# Fitting a nanobody to a Devosia MmcQ/YjbR family protein

How can a binder cover greasy side chains when charged ones lie right beside them? Burying nonpolar surface is generally favorable, but stripping water from a charge is costly unless a partner replaces it. A largely helical site on the MmcQ/YjbR family DNA-binding protein from Devosia sp. poses this problem.

Target sequence: MSSEPEIDRMLRLCAERGLPAVTIGTSYGRPALKVGPRSFAAVRNPGEMVLHCPLEHKELLMEMAPQLYWQTEHFRGWPGLLVRLDAISDEELGLRLEDAWRFRASRRLQRSFAERRPA

Starting binder, a 122-residue nanobody: QVQLAESGGGLVQAGGSLRLSCAASGRTDGLNIMGWFRQAPGKERDFVAGIIVNGVITYYADSVKGRFTITRDNYKNTLYLQMDSLKPEDTAVYYCKGLDTGGSPDDYRLVWGQGTLVTVSS

Structure prediction before any mutation:
Amino acid sequence: MSSEPEIDRMLRLCAERGLPAVTIGTSYGRPALKVGPRSFAAVRNPGEMVLHCPLEHKELLMEMAPQLYWQTEHFRGWPGLLVRLDAISDEELGLRLEDAWRFRASRRLQRSFAERRPA
Amino acid sequence: QVQLAESGGGLVQAGGSLRLSCAASGRTDGLNIMGWFRQAPGKERDFVAGIIVNGVITYYADSVKGRFTITRDNYKNTLYLQMDSLKPEDTAVYYCKGLDTGGSPDDYRLVWGQGTLVTVSS
Repeated sequence: MSSEPEIDRMLRLCAERGLPAVTIGTSYGRPALKVGPRSFAAVRNPGEMVLHCPLEHKELLMEMAPQLYWQTEHFRGWPGLLVRLDAISDEELGLRLEDAWRFRASRRLQRSFAERRPA
Repeated sequence: QVQLAESGGGLVQAGGSLRLSCAASGRTDGLNIMGWFRQAPGKERDFVAGIIVNGVITYYADSVKGRFTITRDNYKNTLYLQMDSLKPEDTAVYYCKGLDTGGSPDDYRLVWGQGTLVTVSS
């Protein structure tokens, strides 16, 4: 049984993927990851993460894995969705966090990161 | 732009097998999530199988689990669906779908193929 705080799991996975400029802050009083001034992921309820995600990307995720990715009516039309942290693997969560980081990072930061990851 | 083209559909007897292919062309380096969907006459489009990041993570609808296998050949930029133990209920137009993430996240776009018909006779 894991006792790692959910935000620390998320931050660790970002670090493992080498994502620069990631800090812990808050979003609506809840722990959140930020890239510069912008949040890209947040713990909303125990076992539940809000993830920033382009609209068409989130639609595909919810179609493929509704047991992991979902939304309430409140989220409809907003570029973000809910993720079940207690069901998603570290491998998949890391991929989603990088996607969200890229979505919210400045263009300059995205370019800098891409240049450090050539073959 | 990314374009998707399905092939491999046809008429097959129940219990038989088919392999569908979805060839991706154009700027394909952003196709990290792809899947197969199907639509039977008069029904809504249903998810069949999906694949994330070089085949590391796959998902299957319950109705096809154990019978269908999704794979991707990254060199050919081709998505496959091996369909075994086919049933008449599998009769549908099968669509390949992907998320084109080339360039900026603002330009992300869902891409569909034209579809390929699979008819399973009893």

All structures and binding outcomes here are computed, not measured in a laboratory. Numbering runs sequentially along each chain, without an antibody scheme. Each mutant is made from the running best, initially the starting binder, and compared with it.

## 1. Y108->L and R109->W

Does this mutant lose affinity for the target? Yes, predicted affinity falls sharply.

In the binder's CDR3, Y108 rests against target P54, while R109 only grazes target E56. The mutant cannot be placed reliably on the target. Losing the aromatic ring may matter, but so may trading a charge for bulky tryptophan.

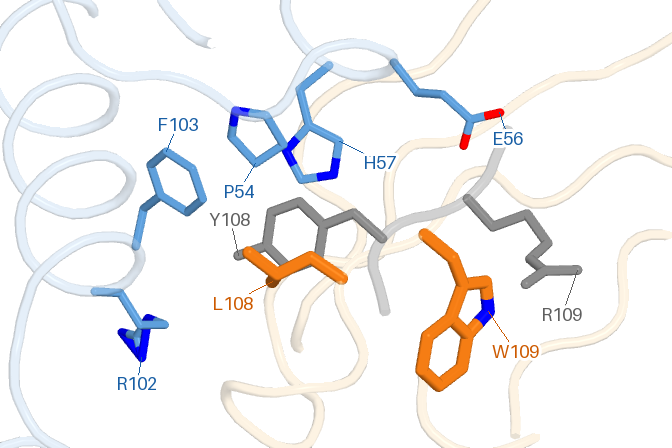
Y108->L and R109->W near target P54, E56 and F103, with old side chains gray, new ones orange and target residues blue. Here and below, any dashes link polar atoms that lie close in one sampled model; only those that persist from model to model count as bonds in the text.

## 2. G50->P and K97->G

Do these mutations disrupt association with the target? Yes, modelled association is badly disrupted.

Binder K97 lies against target L60 and forms a salt bridge with target E63, while binder G50 brushes target M64. No dependable binding arrangement emerges afterward. Glycine cannot make that bridge and proline restricts the backbone, so either could be responsible.

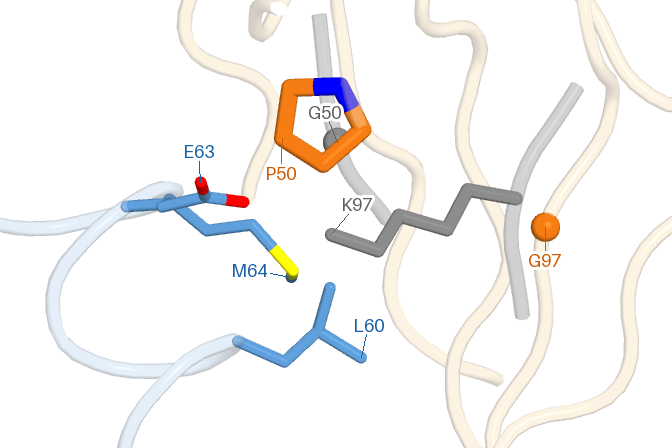
G50->P and K97->G with target L60, E63 and M64.

## 3. I52->K and Y59->L

Would you keep this mutant or drop it? Drop it; predicted binding suffers greatly.

Both CDR2 residues contact target M64. Binder Y59 also meets target A65 and L68 and hydrogen-bonds to target E92, a bond that leucine's side chain cannot make. The mutant's placement is uncertain, and the lysine may share the blame.

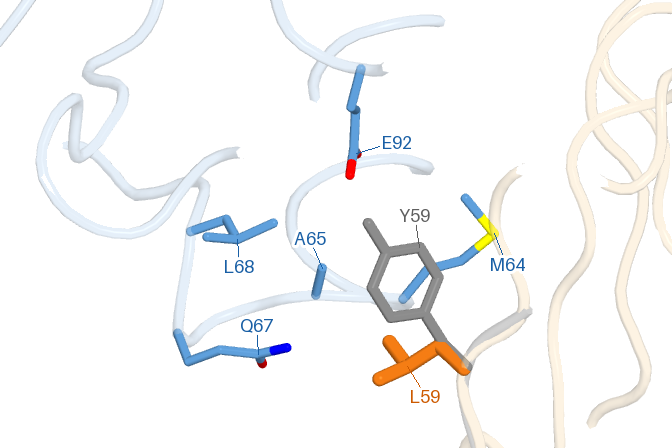
Y59->L overlaid on the earlier pose, with target M64, A65, L68 and E92.

## 4. I52->E and L99->H

Does this pair hurt or help binding? It helps in the prediction, and the mutant becomes the running best.

Binder position 52 leaves target M64 to lie against L95 and form a salt bridge with R96, despite the target's like-charged E92 nearby. Binder H99 keeps the leucine's contact with target H57 but not with E56.

Elsewhere, binder N32 and N54 gain hydrogen bonds to target D99 and E91 respectively, while some nonpolar contacts lapse. The salt bridge plausibly contributes, though the two mutations are not separated.

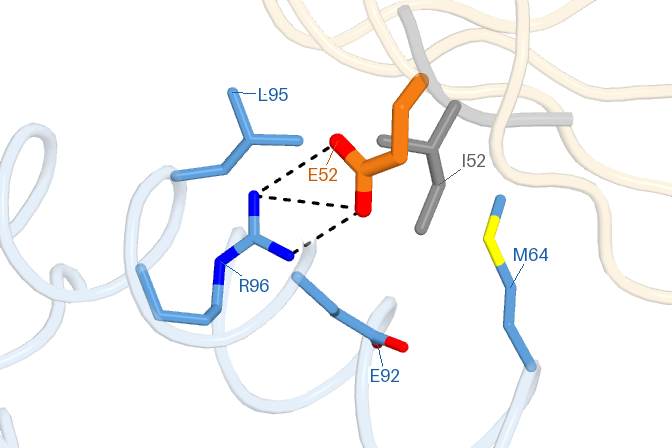
I52->E with target M64, E92, L95 and R96.

## 5. I33->S

Where does this mutant stand relative to the running best? Ahead in predicted binding, so S33 is carried forward.

In CDR1, the isoleucine leans on target L60 and M64, whereas serine hydrogen-bonds to target H57. Binder I57 also picks up target L95, and binder L110 regains target L60. A small polar side chain may satisfy the histidine while letting its neighbors settle closer.

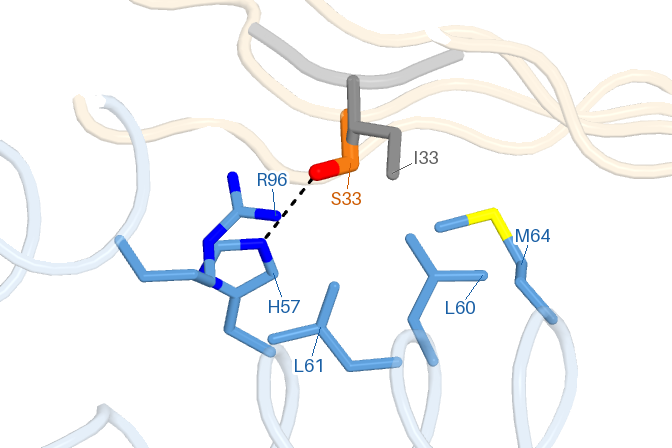
I33->S with target H57, L60 and M64.

## 6. I57->K and L110->D

Does this mutant lose affinity? Yes, the computed loss is large.

Binder I57 lies across target E91, E92 and L95. Binder L110 touches target E56 and L60, and its backbone hydrogen-bonds to that glutamate. The mutant yields no trustworthy complex, perhaps because charged groups substitute poorly for these nonpolar contacts.

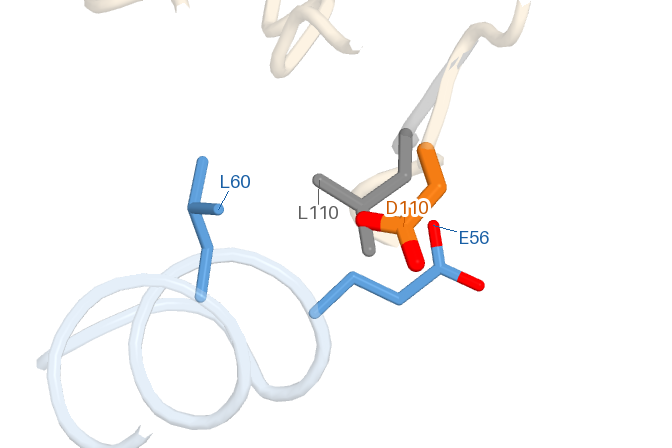
L110->D overlaid on the earlier pose, with target E56 and L60.

## 7. G50->R and Y108->L

Do these mutations disrupt association? Yes, it is predicted to weaken severely.

Binder G50 skims target M64, and binder Y108 by now sits against both P54 and F103 of the target. No reliable placement follows the change. Arginine may crowd the interface, leucine may fail to replace the ring, or both.

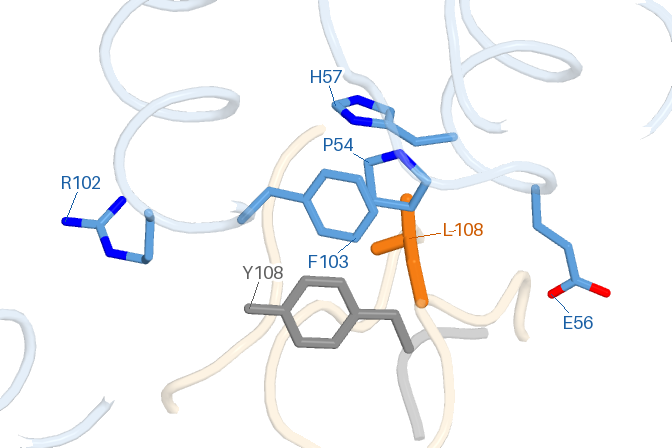
Y108->L overlaid on the earlier pose, with target P54, R102 and F103.

## 8. G103->Y and L110->N

Would you keep this pair or drop it? Keep it; predicted binding improves, and both mutations join the running best.

Binder N110 gives up the leucine's contact with target L60. It retains the packing and backbone hydrogen bond with target E56 and adds a hydrogen bond to that residue's backbone. Binder K97 now covers target L60, and binder H99 trades target P54 for E56.

Binder position 103 makes no lasting contact before or after. The asparagine thus offers the more visible explanation, but neither mutation is tested alone.

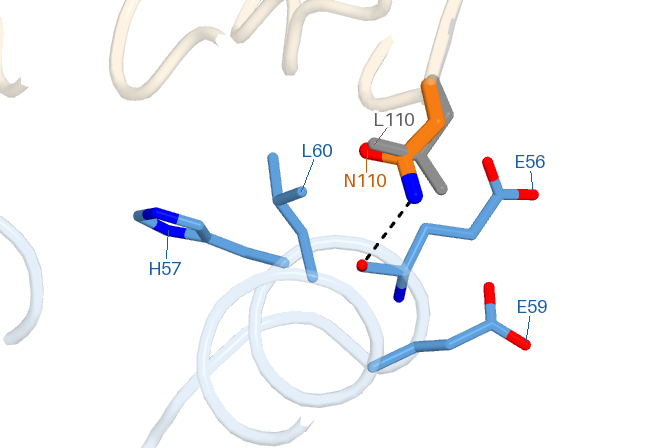
L110->N with target E56, H57, E59 and L60.

## 9. G50->D

Where does this mutant stand against the running best? Far behind in modelled binding.

The binder's glycine only just reaches target M64, yet aspartate alone is enough to leave the complex without a credible arrangement. There may be little room for a side chain here, especially a charged one beside methionine.

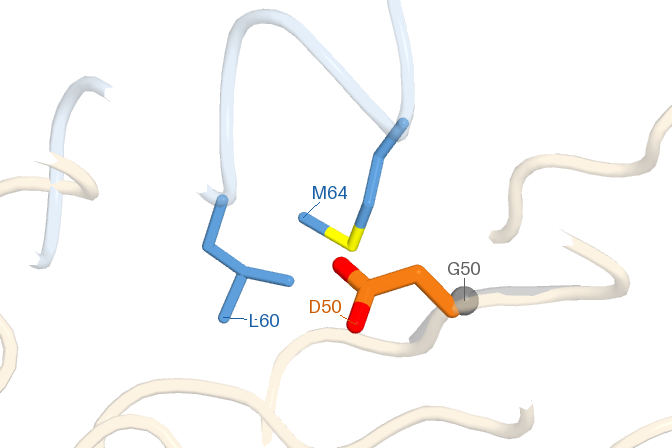
G50->D overlaid on the earlier pose, with target L60 and M64.

## 10. G50->E and E52->D

Does this mutant lose affinity for the target? Yes, expected affinity drops steeply.

The binder docks differently, and neither new residue holds a steady contact. Gone are the light touch on target M64 from position 50 and the contacts with target L95 and R96 from position 52. Crowding by glutamate and the shorter reach of aspartate are both possible causes.

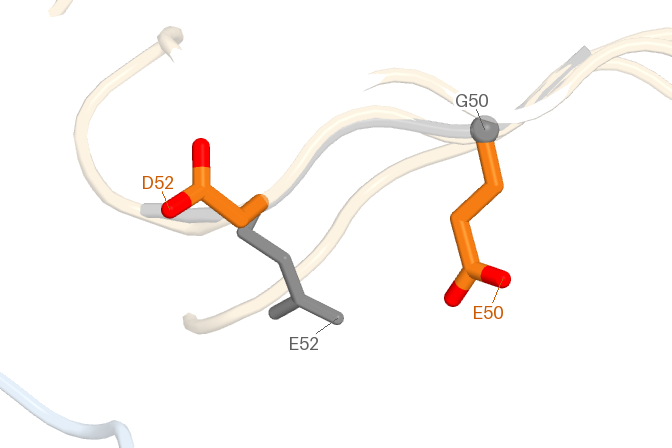
G50->E and E52->D, with the old binder overlaid on the new pose and no target residue near enough to draw.

## 11. G50->M

Does this mutation disrupt association? Yes, and heavily, according to the prediction.

Unlike glycine, methionine nestles against both L60 and M64 of the target. However, the binder shifts: its S33 loses target H57, its F37 loses target E63, and its K97 loses target L60. New links, including a salt bridge from binder D106 to target R107, do not compensate. Even a chemically compatible side chain seems to pry this interface out of position.

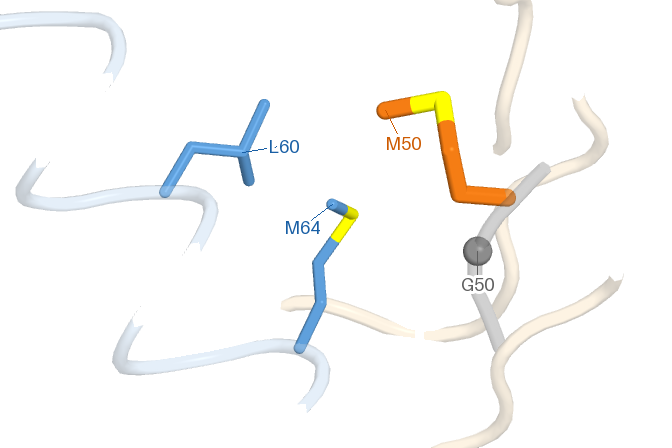
G50->M with target L60 and M64.

## 12. V53->L and I57->R

Would you keep this mutant or drop it? Drop it; computed binding suffers badly.

Binder V53 scarcely meets target L95, while binder I57 spans target E91, E92 and L95. The mutant has no convincing placement. As with the earlier lysine at binder position 57, nearby glutamates do not guarantee a benefit from positive charge, although a second mutation clouds both cases.

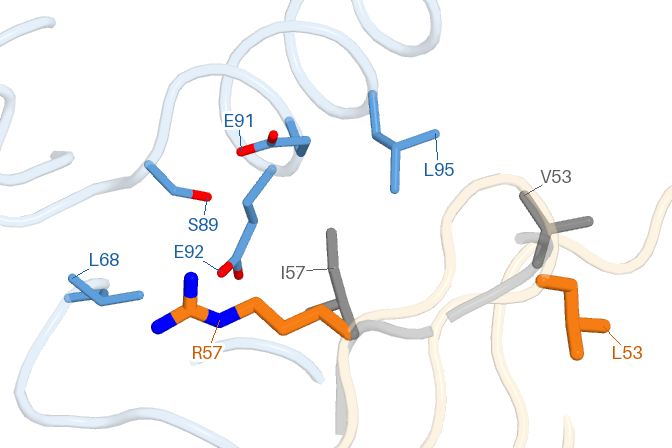
V53->L and I57->R overlaid on the earlier pose, with target E91, E92 and L95.

## 13. S33->H and Y108->V

Do these mutations hurt or help binding? They are predicted to hurt it greatly.

They replace the serine bonded to target H57 and the ring resting on target P54 and F103, leaving the binding geometry unresolved. Histidine may be too large for its spot, or valine too short for its own.

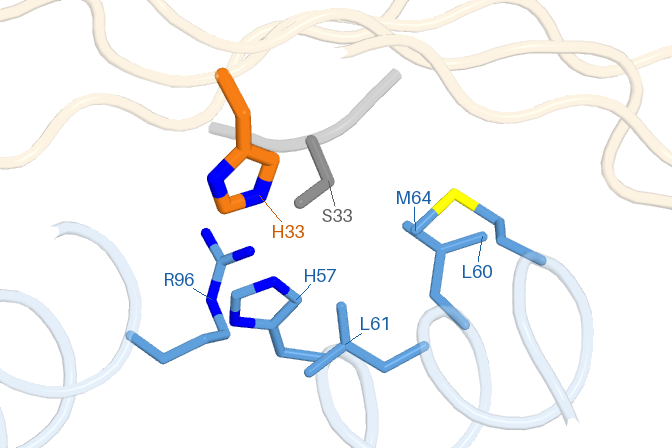
S33->H with target H57, L60 and M64.

## 14. N32->L and Y108->F

Where does this mutant stand relative to the running best? Behind it in predicted binding.

Binder F108 preserves the contacts with target P54 and F103. Binder L32 loses the asparagine's hydrogen bond to target D99 and merely grazes that residue and target H57. The missing bond is a plausible cause, though the tyrosine's hydroxyl could also matter.

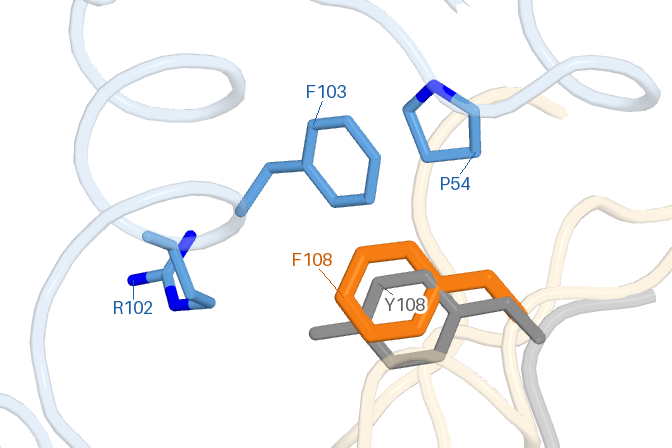
Y108->F with target P54, R102 and F103.

## 15. E52->I and N54->K

Does this mutant lose affinity? Yes, much of its predicted affinity is lost.

Restoring isoleucine removes the salt bridge to target R96, leaving only glancing contacts with target L61, M64, L95 and R96. Binder position 54 just brushes target L95 before and after. Binder N32 gains a hydrogen bond to target R96, apparently too little to compensate. The result fits a useful role for glutamate, without ruling out harm from lysine.

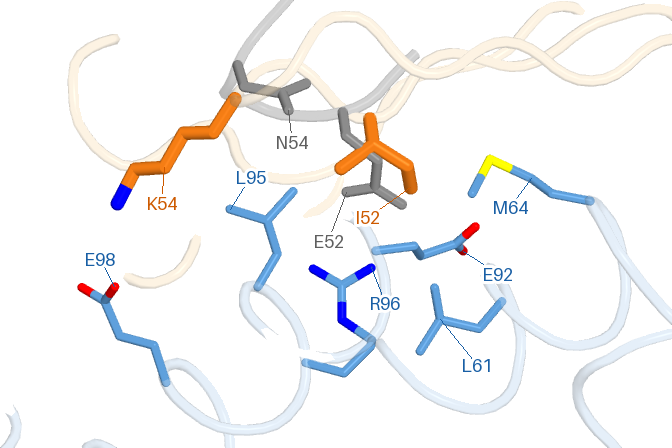
E52->I and N54->K with target M64, E92, L95 and R96.

## What this target wants from a binder

The overall best is mutant 8, carrying I33->S, I52->E, L99->H, G103->Y and L110->N. It is predicted to bind far better than the starting design, with a confidently modelled interface.

Final sequence: QVQLAESGGGLVQAGGSLRLSCAASGRTDGLNSMGWFRQAPGKERDFVAGIEVNGVITYYADSVKGRFTITRDNYKNTLYLQMDSLKPEDTAVYYCKGHDTGYSPDDYRNVWGQGTLVTVSS

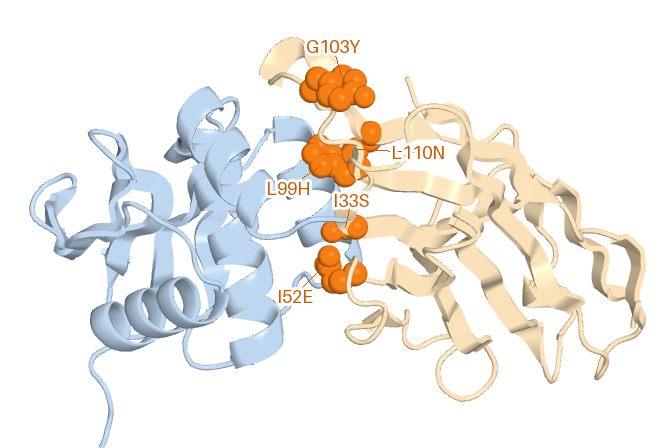
The final complex, with the target pale blue, the binder pale orange and side chains that differ from the start as orange spheres.

The predictions favor aromatic cover for target L60 and M64, supplied by binder F37, F47 and Y59, and a ring at binder position 108 against target P54 and F103. They also favor retaining nonpolar binder I57 against target E91, E92 and L95.

Around this packing, they favor well-placed polar partners. Binder E52 and K97 form salt bridges with target R96 and E63 respectively. Binder N32, S33, Y59 and N110 hydrogen-bond to target D99, H57, E92 and E56, in that order, while binder H99 rests on target E56 and H57.

The clearest predicted preferences, drawn from single mutations, are for small polar serine over isoleucine at binder position 33 and for glycine at 50. The rest depend on paired mutations or modelled contacts alone. The predictions argue tentatively against positive charge at binder position 57 or removing the ring at 108, and most firmly against adding a side chain at 50.